Interviewer: The target is a large polyvalent protein-associated domain-containing protein from Eubacteriales, possibly just one domain: MNEKSTYYLIREHLVGKKEDERFYLFQNGEWITDTENVIMDHLMGYDPTEPPGSPYAMYNMSIMDEIEDISYDEAMKIIGEQK

The starting minibinder is: SPEAVVVSGDGITVRIPRAPVEAAAREADRRPDRKWYKLVVDTPGAPVRVVAYVRPIRGAPVDEERGLRPWTLTVIVFDDDGKRLFQDDVRGPQ

Here is the predicted structure of the unmutated complex.
Amino acid sequence: MNEKSTYYLIREHLVGKKEDERFYLFQNGEWITDTENVIMDHLMGYDPTEPPGSPYAMYNMSIMDEIEDISYDEAMKIIGEQK
Amino acid sequence: SPEAVVVSGDGITVRIPRAPVEAAAREADRRPDRKWYKLVVDTPGAPVRVVAYVRPIRGAPVDEERGLRPWTLTVIVFDDDGKRLFQDDVRGPQ
Repeated sequence: MNEKSTYYLIREHLVGKKEDERFYLFQNGEWITDTENVIMDHLMGYDPTEPPGSPYAMYNMSIMDEIEDISYDEAMKIIGEQK
Repeated sequence: SPEAVVVSGDGITVRIPRAPVEAAAREADRRPDRKWYKLVVDTPGAPVRVVAYVRPIRGAPVDEERGLRPWTLTVIVFDDDGKRLFQDDVRGPQ
């Protein structure tokens, strides 16, 4: 059981993780650094169409519905199905 | 702490009562399609705003002794200007 990492599923197919305080996305068979902040934006509900600094730029409920926390076993199952 | 989840960063400590967190987690277990459940966190007298969400962990085995699916609490802390100060994830029910 990997208790040091948190795993995510975005839009039912994109697997991500937080490991050592860094976010990664699983793409093309590799863990790639999440440089576009896809995971954090989904966790916060960030809405880039709101003005900068707006209190409503966060808490976008539809974006938050796109992300789930998943177990290590679930993440590995999904990644294995994509090979 | 057995009564509170404690998160710290930037010289700020946030205490979130554990009972509401576990209640939200149990509600999510009754409806397994729910992806998150928002918690209201009061910060009287502190110059911060706190956002907290509980997410059941999909694919994790239910703790049969507690009758509760493992969960992640995501806590995000902002200053009065809306700047994100820090974020943390806390797992439970441990």

What is the site like?

Designer: Methionine-rich helices offer a greasy surface beside an acidic strand carrying target Glu68 and Asp69. Every structure and outcome here is computed, with no experimental confirmation. Each step changes the binder's parent sequence, which is replaced only by a predicted improvement.

Interviewer: Is the binder better or worse with isoleucine in place of both Trp36 and Arg84, leucine in place of Tyr53 and lysine in place of Thr72?

Designer: Neither; it is predicted to stay comparable. Ile36 and Leu53 still meet target Met64. In a shifted pose, Lys72 takes over binder Arg55's salt bridge to target Asp69, so gains and losses may cancel.

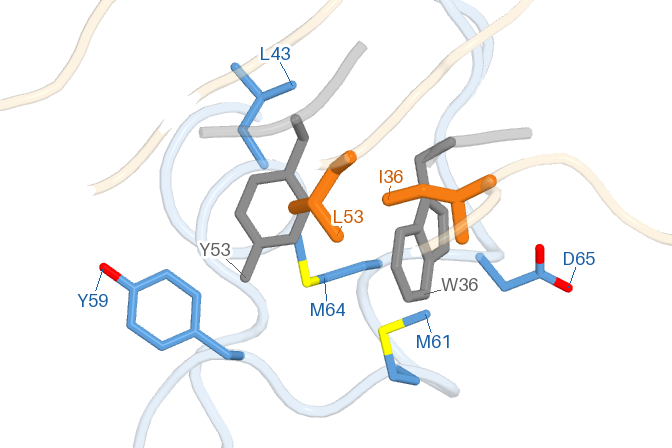
Isoleucine and leucine in place of Trp36 and Tyr53 near target Met64, with old side chains gray, new orange and target blue. In every panel, a dashed line is a polar contact in that particular model; only those that persist from model to model count as bonds in the text.

Interviewer: Rate arginine in place of Lys83 and threonine in place of Asp89.

Designer: They help greatly in the prediction, giving a new parent sequence. Position 89 trades a hydrogen bond to target Tyr8 for a backbone one with Lys18. The pose shifts, bringing binder Arg55 and Thr74 against target Leu43. Arg83 has no steady contact, so threonine seems the likelier cause, though it isn't tested alone.

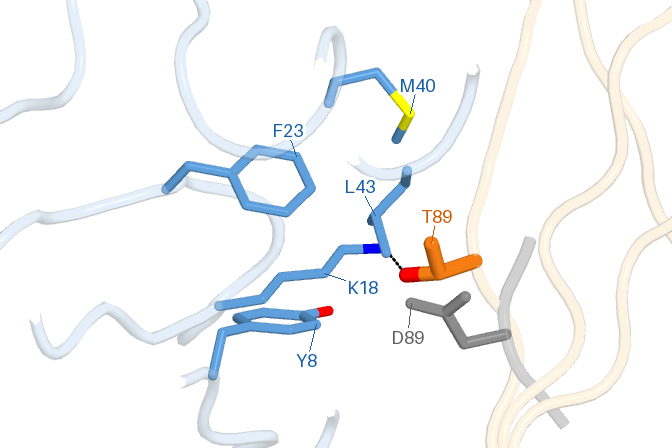
Threonine in place of Asp89, near target Tyr8, Lys18 and Phe23.

Interviewer: Is binding gained or reduced with phenylalanine in place of Pro56 and threonine in place of Arg84?

Designer: Predicted binding is greatly reduced. The binder docks differently, with position 84 leaving target Met44 to hydrogen-bond with Glu21. Phe56 finds little to touch.

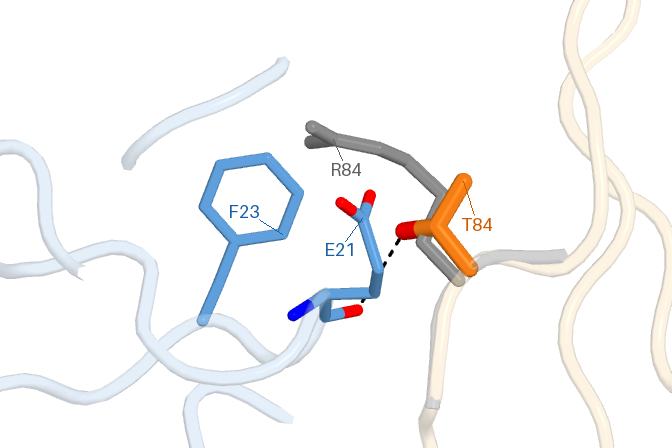
Threonine in place of Arg84 near target Glu21, with the parent overlaid on the variant's pose.

Interviewer: Tell me whether glutamate in place of Lys35 and lysine in place of Gly59 affect binding.

Designer: They seem to: modelled binding weakens sharply, and no reliable pose emerges. Lys35 lies against target Asp65 and Glu68, which might repel a glutamate.

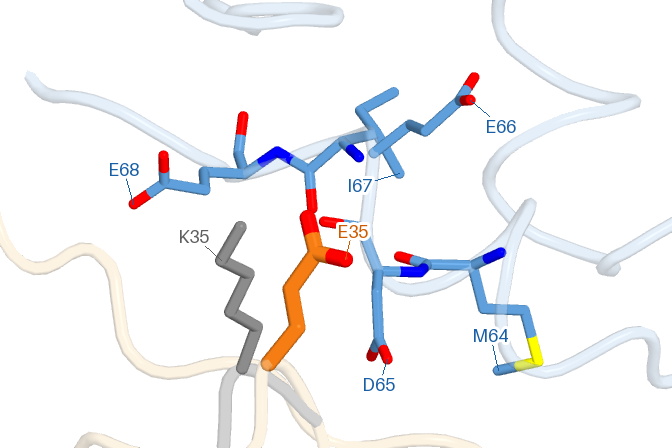
Glutamate in place of Lys35 near target Asp65 and Glu68, on the parent's pose.

Interviewer: Better or worse with proline in place of Gly59, threonine in place of Ile76, glutamate in place of Gln87 and leucine in place of Arg91?

Designer: A far worse predicted binder, with uncertain placement. Binder Ile76 and Gln87 normally cover target Met44, which may suit more polar replacements poorly. Leucine also lacks Arg91's means of hydrogen-bonding to the target backbone.

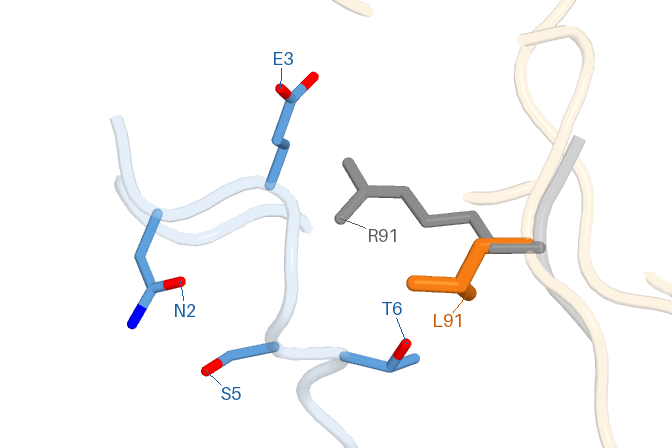
Leucine in place of Arg91 near target Glu3 and Ser5, on the parent's pose.

Interviewer: Do isoleucine in place of Arg58 and tryptophan in place of Thr89 help or hurt?

Designer: They hurt predicted binding badly. Ile58 keeps the backbone hydrogen bonds but loses the salt bridge to target Glu68. Trp89 reaches target Phe23, Met40 and Leu43, yet binder positions 88 and 89 lose their bonds to target Lys18. The added packing apparently cannot compensate.

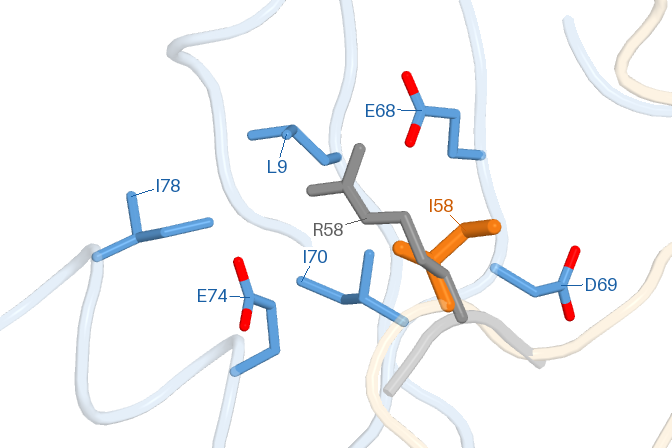
Isoleucine in place of Arg58, near target Glu68 and Ile70.

Interviewer: Is binding gained or reduced with isoleucine in place of Val21, phenylalanine in place of Tyr53, glutamate in place of Ala60 and arginine in place of Phe78?

Designer: Gained, by prediction, and this becomes the parent sequence. Phe53 touches target Tyr59 as well as Met64, Glu60 settles against target Ser71, and Arg78 reaches target Met58. Ile21 makes no steady contact. Broader packing may explain the gain, but no single change can claim it.

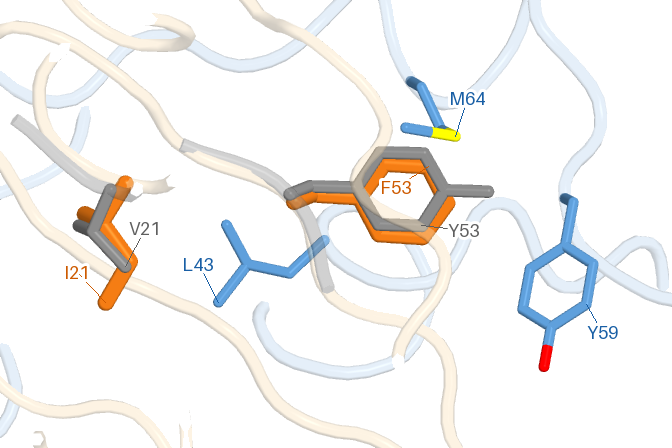
Phenylalanine and isoleucine in place of Tyr53 and Val21, with target Tyr59 and Met64.

Interviewer: Do lysine in place of Arg58 and tyrosine in place of Arg78 affect binding?

Designer: Apparently: predicted binding weakens. Tyr78 still meets target Met58, adding a hydrogen bond, but Lys58 loses the salt bridges to target Glu68 and Glu74. Arginine's broad, forked tip may matter beyond its charge.

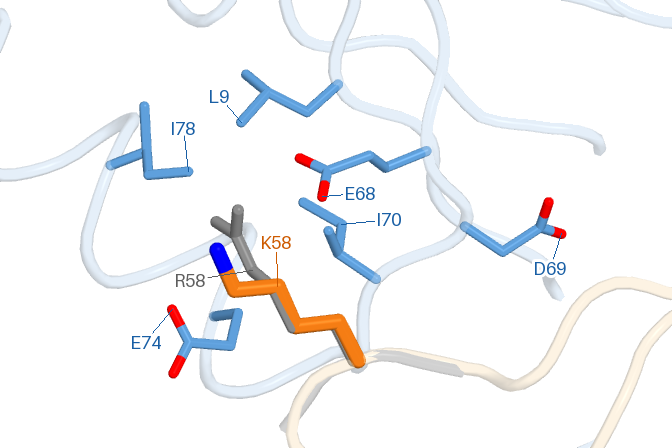
Lysine in place of Arg58, near target Glu68 and Glu74.

Interviewer: Is the binder better or worse with methionine in place of Phe53 and histidine in place of Arg78?

Designer: Worse, as modelled. His78 stays against target Met58, while Met53 keeps target Met64 but loses Tyr59. A flat ring may span those two better than a flexible chain.

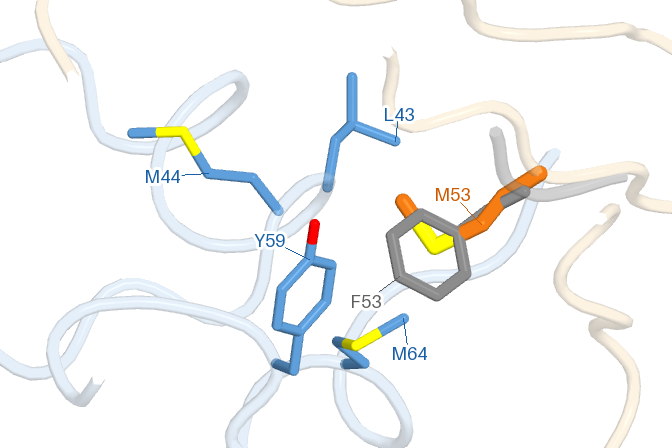
Methionine in place of Phe53, near target Tyr59 and Met64.

Interviewer: Rate tyrosine in place of Lys35 and valine in place of Pro56.

Designer: They hurt severely in the prediction, leaving no dependable pose. Removing a positive charge beside target Glu68 could be responsible, as could losing proline's backbone rigidity.

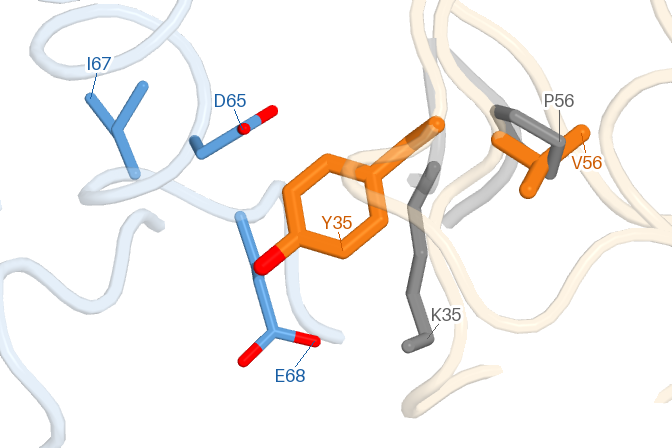
Tyrosine and valine in place of Lys35 and Pro56, with target Glu68, on the parent's pose.

Interviewer: Is binding gained or reduced with tyrosine in place of Arg34, Arg55 and Arg78, plus glutamine in place of Thr72?

Designer: Computed binding is much reduced, and the docking is unresolved. In the parent sequence, Arg55 and Thr72 both contact target Asp69. Disturbing them while removing three positive charges may be costly against an acidic surface.

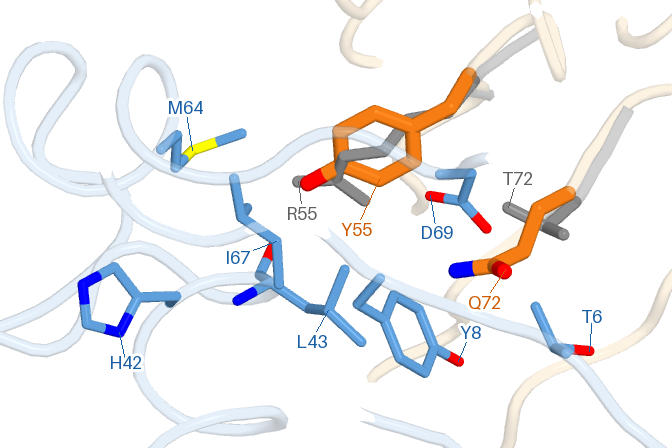
Tyrosine and glutamine in place of Arg55 and Thr72 near target Asp69, on the parent's pose.

Interviewer: Tell me whether glutamine in place of Phe53 and threonine in place of Glu60 matter.

Designer: They seem to: predicted binding weakens greatly. Gln53 gains a hydrogen bond to target Leu43's backbone but loses Tyr59, and Thr60 only grazes target Ser71. Again, position 53 appears to favor a ring.

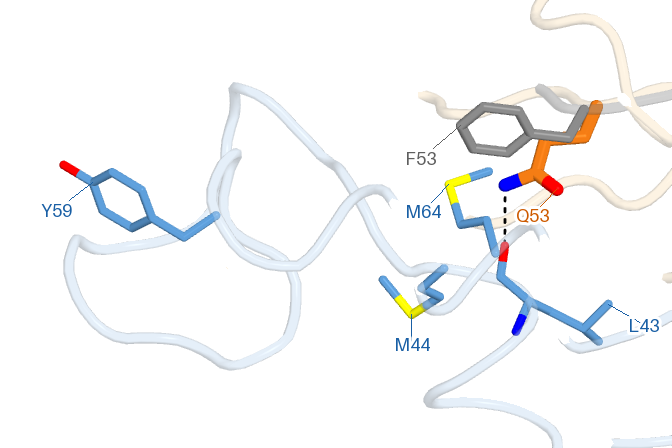
Glutamine in place of Phe53, near target Leu43, Tyr59 and Met64.

Interviewer: Better or worse with isoleucine in place of Trp36, leucine in place of Arg55, phenylalanine in place of Arg58 and valine in place of Ile76?

Designer: Far worse, by prediction, without a trustworthy pose. Ile36 is tolerated in the first step, so suspicion falls more on losing the arginines, which bond to target Leu43's backbone, Glu68 and Glu74.

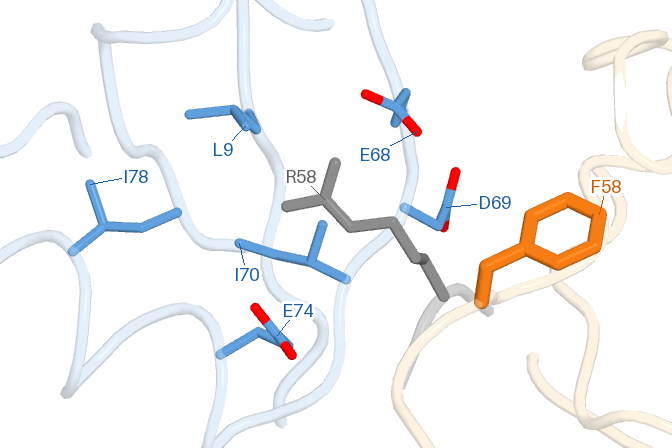
Phenylalanine in place of Arg58 near target Glu68 and Glu74, on the parent's pose.

Interviewer: Rate arginine in place of Ile57, aspartate in place of Glu60, glutamate in place of Arg84 and serine in place of Arg91.

Designer: They hurt modelled binding heavily, and the binder cannot be placed reliably. Ile57's packing against target Ile70 and Arg84's against target Met44 are plausible casualties.

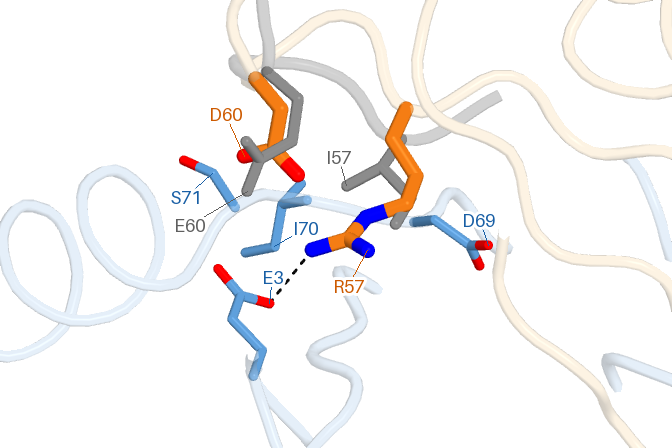
Arginine and aspartate in place of Ile57 and Glu60, near target Ile70 and Ser71.

Interviewer: Is binding gained or reduced with glutamate in place of Arg34, histidine in place of Lys35, glutamine in place of Trp36 and lysine in place of Glu60?

Designer: Sharply reduced in the prediction, with no settled pose. The binder loop at 34 to 36 turns more negative near target acids and loses the ring covering target Met61 and Met64. Both could contribute.

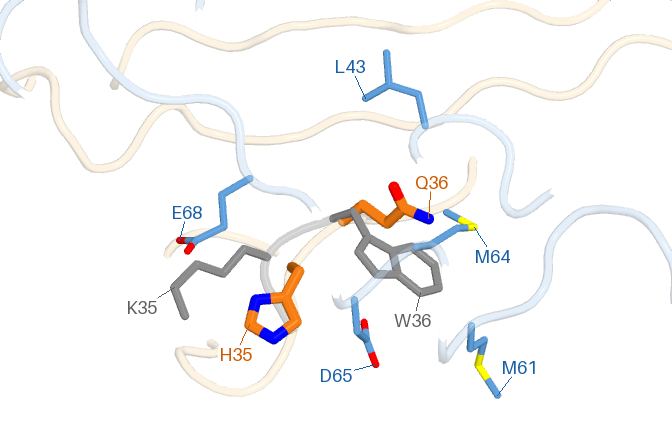
Glutamine and histidine in place of Trp36 and Lys35 near target Asp65, on the parent's pose.

Interviewer: Does valine in place of both Arg34 and Ile57 affect binding?

Designer: It seems to: expected binding weakens greatly. Val57 keeps target Ile70 but loses Asp69, and binder Gln87 leaves target Met44. Position 34 has no steady contact either way. These small losses hardly explain the drop.

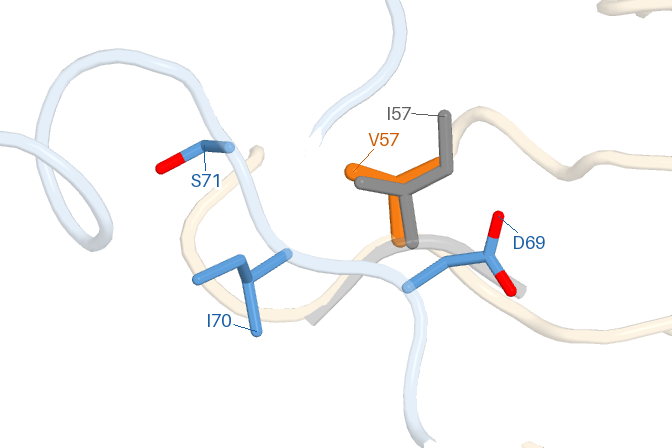
Valine in place of Ile57, near target Asp69 and Ile70.

Interviewer: Better or worse with phenylalanine in place of Trp36, glutamate in place of Arg55, alanine in place of Gln87 and lysine in place of Arg91?

Designer: A far worse predicted binder, with no convincing arrangement. Glu55 would put a like charge beside target Asp69, and phenylalanine lacks tryptophan's hydrogen-bond donor for target Asp65. Either might matter.

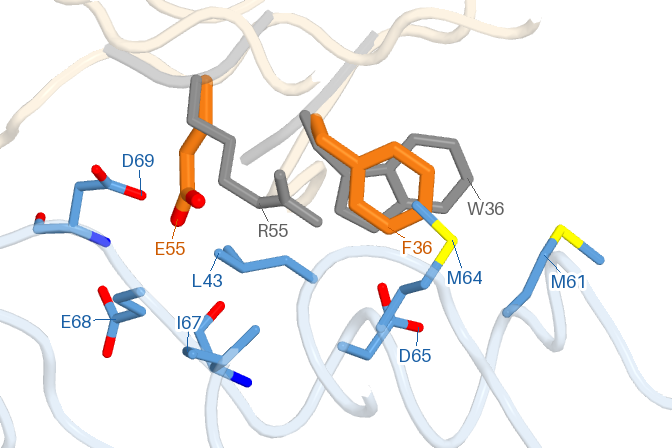
Phenylalanine and glutamate in place of Trp36 and Arg55 near target Asp65 and Asp69, on the parent's pose.

Interviewer: Rate threonine in place of Trp36, tyrosine in place of both Glu60 and Arg84, and glutamate in place of Asp88.

Designer: They hurt predicted binding. The tyrosines preserve their positions' contacts, but Thr36 only brushes target Met61, Met64 and Asp65, and Glu88 loses the salt bridge to target Lys18. Side-chain size may matter at both positions.

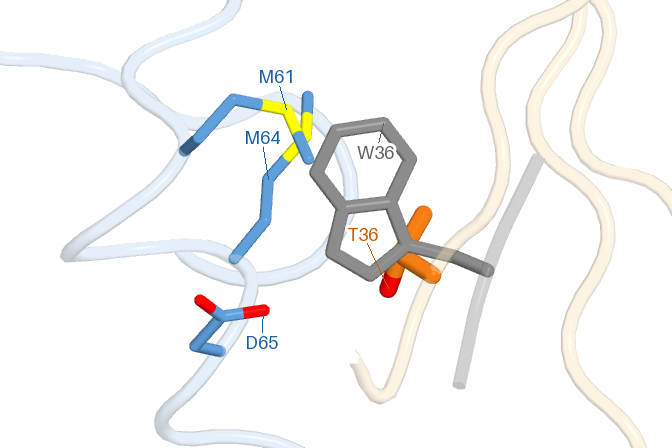
Threonine in place of Trp36, near target Met61, Met64 and Asp65.

Interviewer: Is binding gained or reduced with valine in place of Ile57 and methionine in place of Thr74?

Designer: Greatly reduced, as modelled. Val57 retains target Asp69 and Ile70, and Met74 adds packing against target Met40 and Leu43. However, binder Gln87 loses target Met44, and binder Thr89 loses target Phe23. Methionine may crowd its neighbors, though both steps containing Val57 fare badly.

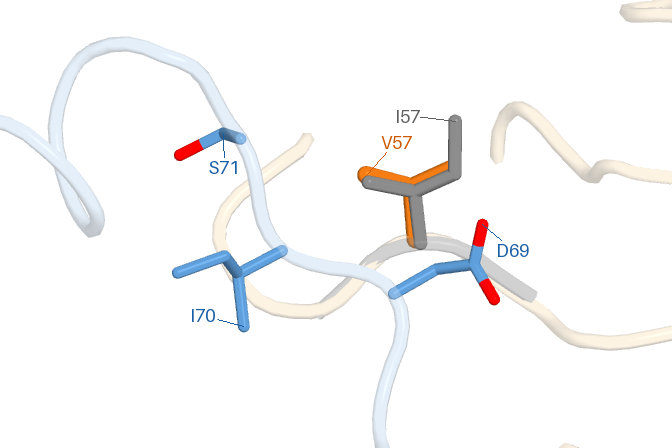
Valine in place of Ile57, near target Asp69, Ile70 and Ser71.

Interviewer: Which design comes out best?

Designer: The seventh step's, predicted to bind far better than the start. It carries Arg83 and Thr89, plus Ile21, Phe53, Glu60 and Arg78: SPEAVVVSGDGITVRIPRAPIEAAAREADRRPDRKWYKLVVDTPGAPVRVVAFVRPIRGEPVDEERGLRPWTLTVIVRDDDGRRLFQDTVRGPQ

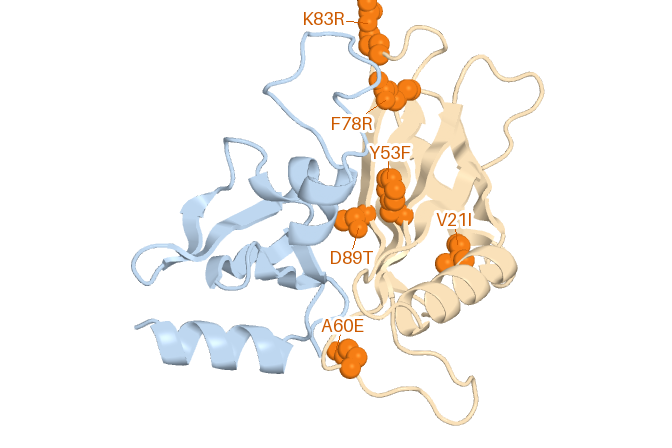
The final complex, with target pale blue, binder pale orange and changed side chains as orange spheres.

Interviewer: What does this target want from a binder?

Designer: Along the acidic strand, the predictions favor binder Lys35, Arg55, Ile57 and Arg58. That last residue pairs with target Glu68 and Glu74 while its backbone bonds to Asp69 and Ser71.

Over the methionines, they favor rings at binder 36 and 53, both on target Met64, with binder Ile76, Arg84 and Gln87 covering target Met44. Beside target Lys18, they favor the binder's short, polar Asp88 and Thr89.

They disfavor acids at binder 35 or 55, replacing Arg58, shortening Ile57, and extra bulk at 74 or 89. Because changes always come in groups, each preference remains an inference.